The target is an Hpt domain-containing protein from Eubacteriales: MKKFAVKFLSDTSFSDLKQALEEGNAENAFRAAHTLKEICLNLGFDGLYKASYELTEKLRGRVIEGSDELFSEVEKQYNKTIDALSGIE

The starting antibody Fv: VH: QVQLVQSGAEVKKPGASVKVSCRASGYTDRKYHVSWVRQAPGQGLEWMGWIVPLIDRTDYSQKLQGRVTMTTDTSTNTVYMELRTLQSDDTAVYYCARHPGIDADGFDYQGRFVWGQGTTVTVSS VL: DVVMTQSPLSLPVTLGQPASISCRSSQSLLSYFGNTQLNWFQQGPGQSPRRLIYKASNRASGVPDRFSGSGSGTDFTLKISRVEAEDVGVYYCMQSYDVPLTFGGGTKVEIK

The site was largely helical. Heavy CDR-H2 lay against target Y49, K50 and Y53, CDR-H3 sat near target N42, light CDR-L1 covered target I39, and CDR-L3 reached target R60. Numbering is sequential along each chain. All structures and binding effects here were computed, not measured. Each mutant was compared with the baseline, the best design up to that point.

## Heavy D108Y

Our calculations indicated that heavy D108Y favored complex formation. The CDR-H3 aspartate had made no lasting contact, whereas tyrosine grazed target L41 and N42. Light Y97 also settled against target H34, though heavy R57 lost its salt bridge to target E54. An aromatic ring probably suited this partly nonpolar patch better than a charge. This became the baseline.

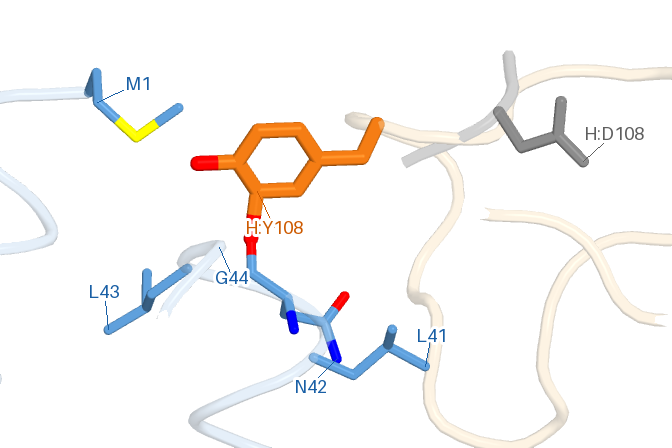
Heavy D108Y overlaid on the new pose near target L41, N42 and L43, with the old side chain gray, the new one orange and the target blue. Here and below, any dashes link polar atoms that lie close in one sampled model; a bond that most other predictions lack is treated as absent in the text.

## Heavy Y108N

Against that baseline, heavy Y108N diminished predicted binding. Asparagine lost touch with the target, and both the light Y97 contact and heavy D103's backbone hydrogen bond to target N42 disappeared. Removing the original charge was apparently not enough without the ring, so tyrosine stayed.

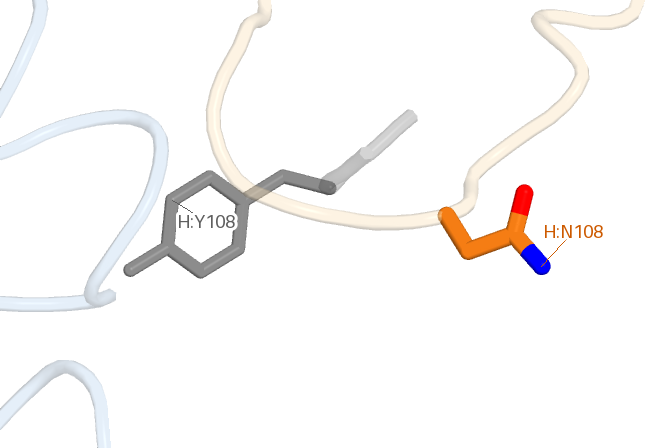
Heavy Y108N overlaid on the new pose, with no target residue near enough to draw.

## Heavy R57Y

With heavy R57Y, the antibody was expected to bind less avidly. Like arginine, the CDR-H2 tyrosine met target Y53 and E57, and it added E54. But the pose shifted, and heavy W50 and D59 lost their hydrogen bonds to target Y53. New ones from heavy H33 and D103 seemingly did not compensate.

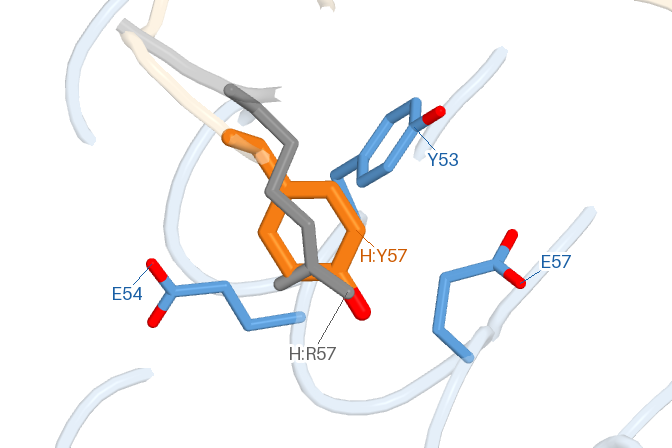
Heavy R57Y beside target Y53, E54 and E57.

## Heavy V52L

Heavy V52L greatly weakened the predicted interaction. Valine had rested against target Y53 from CDR-H2, and with leucine the complex could not be placed reliably. The space may be too tight for a longer side chain.

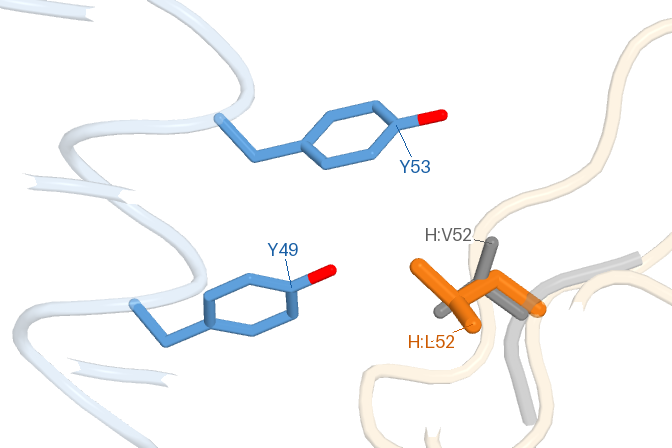
Heavy V52L with target Y49 and Y53.

## Heavy R57K

Swapping in heavy R57K gave a much weaker predicted binder. Arginine's contacts with target Y53 and E57 gave way to an uncertain pose, although the charge was preserved. Since tyrosine also fell short, this spot may need both the charge and the flat face of a guanidinium group.

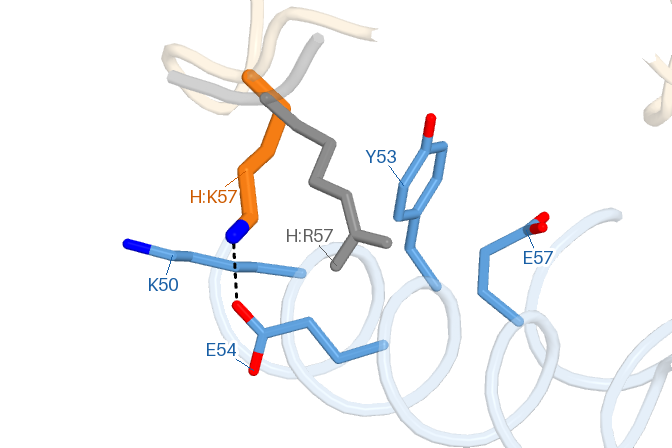
Heavy R57K with target K50, Y53, E54 and E57.

## Heavy D59N

The modelling suggested that heavy D59N loosened binding. Aspartate had hydrogen-bonded to target Y53 while sitting close to the like-charged E57. Neutralizing it might have relieved repulsion, but no dependable pose emerged. Perhaps the carboxylate was the better acceptor for the tyrosine hydroxyl.

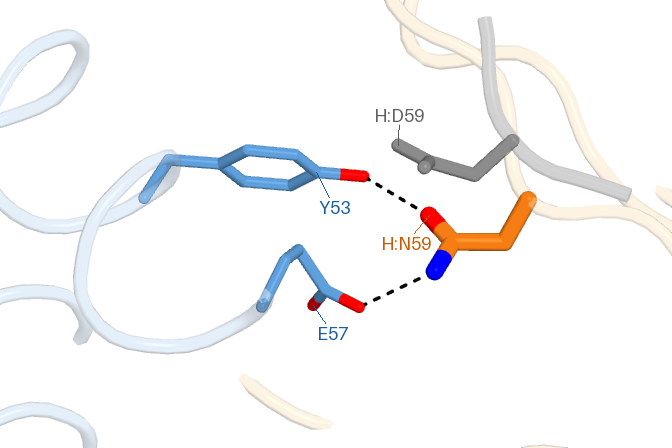
Heavy D59N near target Y53 and E57.

## Light V99I

Light V99I was calculated to favor the complex. Both residues made the same backbone hydrogen bond from CDR-L3 to target R60, so the contacts did not explain the gain. Isoleucine joined heavy Y108 in the baseline.

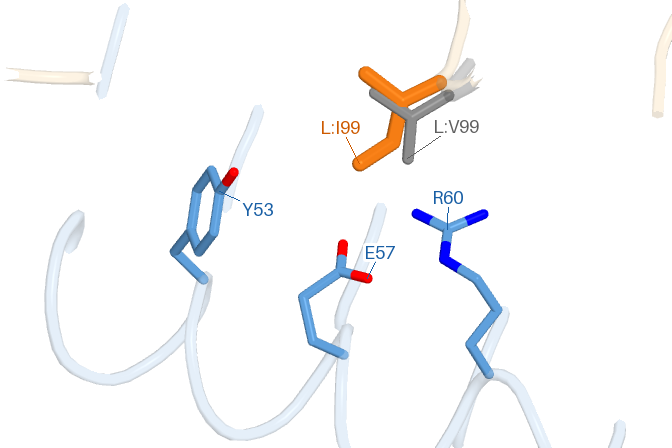
Light V99I with target Y53, E57 and R60.

## Heavy D105G

Relative to the new baseline, heavy D105G left predicted binding about the same. A backbone hydrogen bond from this CDR-H3 position to target N42 gave way to glancing contact with E38 and N42, while light Y97 gained a backbone hydrogen bond to target H34. The side chain seemed dispensable, but the swap was not carried forward.

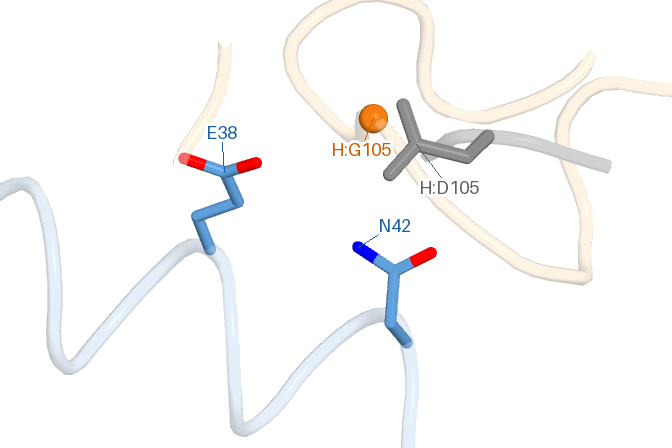
Heavy D105G overlaid on the new pose near target E38 and N42.

## Light Y32W

With light Y32W, the model pointed to more avid binding. The CDR-L1 tyrosine had already touched target K7, D11, T35, E38 and I39. Tryptophan kept the hydrogen bonds to D11 and E38, reached F4 and F8, and added a backbone hydrogen bond to K7. Light Y97 also hydrogen-bonded to target H34. The larger indole probably filled this hydrophobic patch more fully, and it entered the baseline.

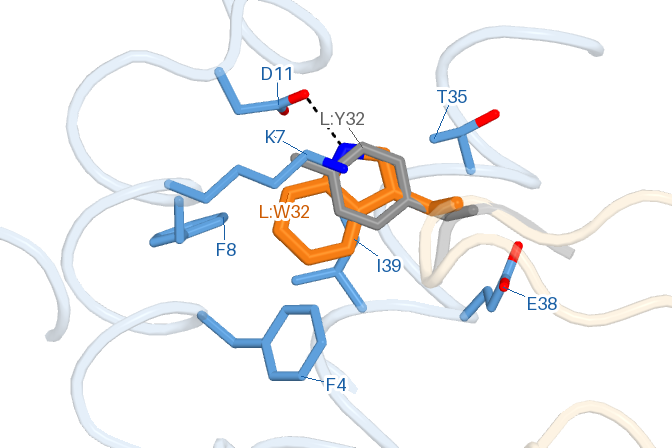
Light Y32W among target F4, K7, F8, D11, T35, E38 and I39.

## Heavy D56G

Heavy D56G sharply weakened the computed interaction. The aspartate had no persistent target contact, yet glycine left the pose unresolved. Contacts could not account for this; added flexibility may have unsettled CDR-H2 between heavy I55 and R57.

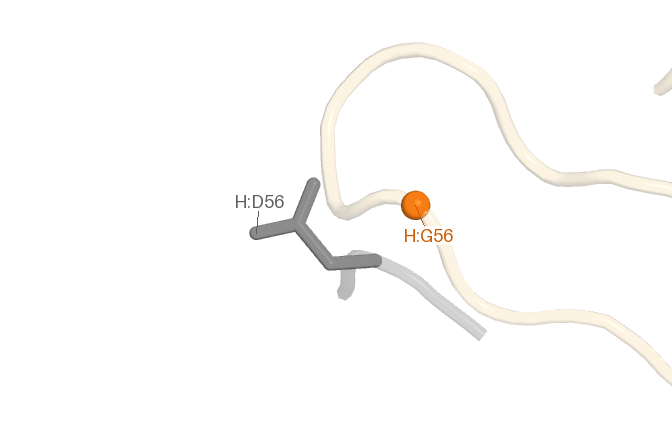
Heavy D56G overlaid on the baseline pose, with no target residue near enough to draw.

## Heavy D105V

Putting in heavy D105V produced a far weaker predicted binder. Aspartate by now only brushed target N42. Valine and heavy G106 both gained backbone hydrogen bonds to it, but heavy Y108 came away from target N42 and L43. Because glycine had been tolerated, valine's branched bulk reshaping the loop was a likelier cause than the lost charge.

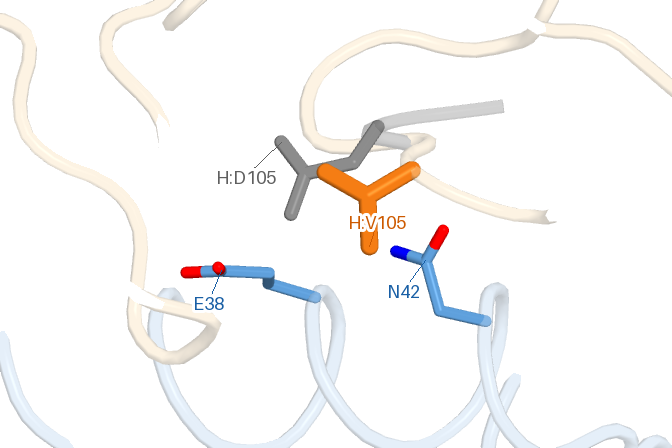
Heavy D105V beside target E38 and N42.

## Light S31W

In the modelled complex, light S31W loosened binding considerably. The CDR-L1 serine had skimmed target E38, whereas tryptophan lay against F30 and H34 in a shifted pose. Despite new contacts elsewhere, heavy W50 and V52 let go of target Y53, and heavy L54 left D46. The bulky ring seemed to fit only at CDR-H2's expense.

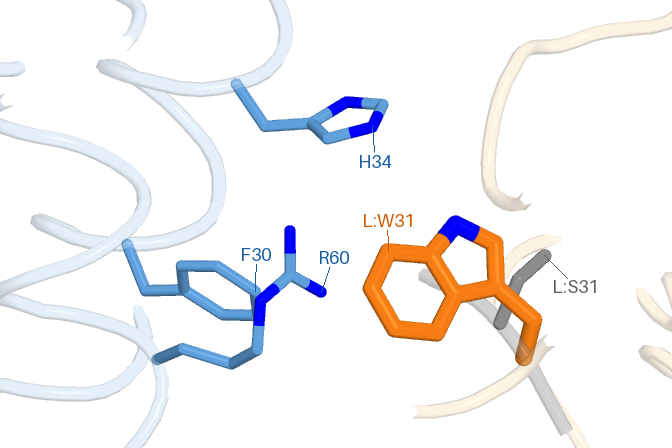
Light S31W overlaid on the new pose with target F30, H34 and R60.

## Light F33L

Our calculations had light F33L strongly disfavoring the complex. Phenylalanine had nestled among target F4, E38, I39, N42 and L43, but leucine held none of them. Neighboring light W32 also lost its contact with F4 and its hydrogen bond to K7. Hydrophobicity alone was apparently insufficient.

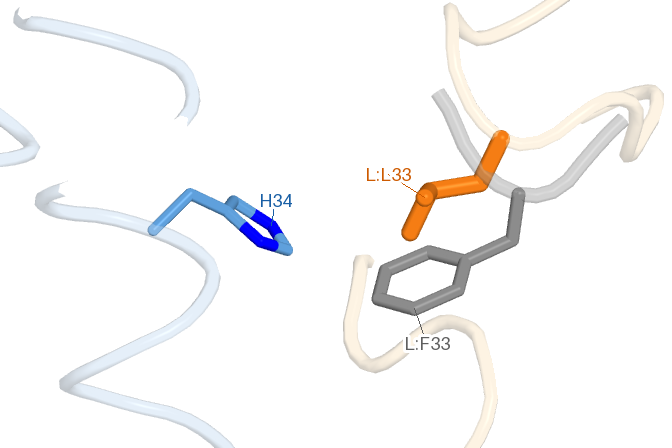
Light F33L overlaid on the new pose near target H34.

## Heavy I55W

Compared with the baseline, heavy I55W markedly reduced predicted binding. Isoleucine had fitted against target Y49, K50 and Y53, while tryptophan managed only a slight touch on D46. Heavy V52 and L54 lost contacts too, suggesting that the indole pried CDR-H2 off the helix.

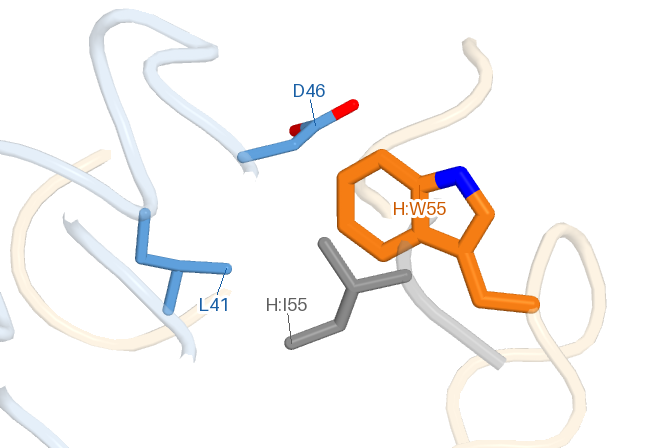
Heavy I55W overlaid on the new pose near target L41 and D46.

## Light F33P

With light F33P, the antibody was expected to bind far less avidly. Phenylalanine's contacts around target I39 were replaced by no trustworthy pose. Proline constrains the backbone, but taken with leucine, the result pointed to the missing aromatic ring.

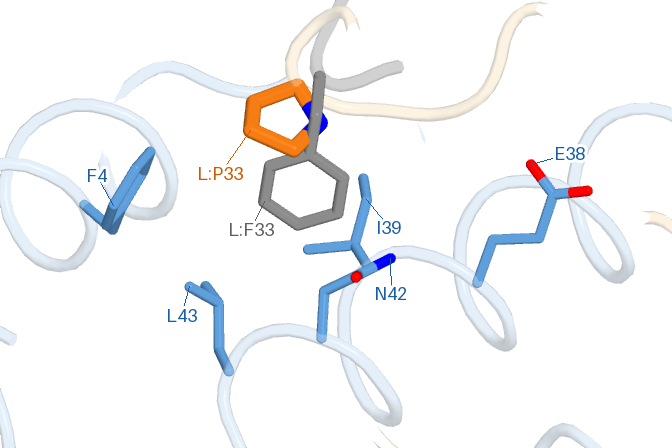
Light F33P with target F4, E38, I39, N42 and L43.

## What the target wants

The best design combined heavy D108Y with light Y32W/V99I: VH: QVQLVQSGAEVKKPGASVKVSCRASGYTDRKYHVSWVRQAPGQGLEWMGWIVPLIDRTDYSQKLQGRVTMTTDTSTNTVYMELRTLQSDDTAVYYCARHPGIDADGFYYQGRFVWGQGTTVTVSS VL: DVVMTQSPLSLPVTLGQPASISCRSSQSLLSWFGNTQLNWFQQGPGQSPRRLIYKASNRASGVPDRFSGSGSGTDFTLKISRVEAEDVGVYYCMQSYDIPLTFGGGTKVEIK

Its predicted binding was far better than the starting antibody's, with moderate confidence in the interface.

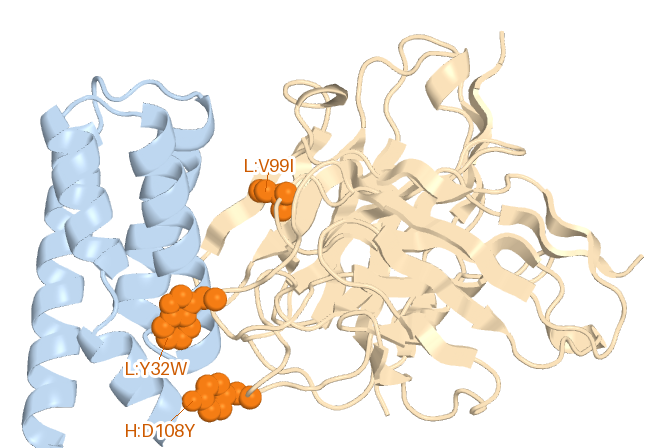
The final complex, with the target pale blue, the antibody pale orange and the changed side chains as orange spheres.

The predictions favored aromatics over the target's hydrophobic patch: tryptophan at light 32 against target F4, F8 and I39, phenylalanine at light 33 against F4, I39 and L43, and tyrosine at heavy 108, which ended up against M1, N42 and L43.

Around target Y53, they favored the original CDR-H2, with compact branched residues at heavy 52 and 55, arginine at 57, and hydrogen bonds from heavy W50 and D59. Near target R60, light D98 supplied a salt bridge and isoleucine was preferred at light 99.

They argued against extra bulk at heavy 52, heavy 55 or light 31, glycine at heavy 56, valine at heavy 105, and losing the ring at light 33 or heavy 108. Even conservative swaps around target Y53 were predicted to cost binding.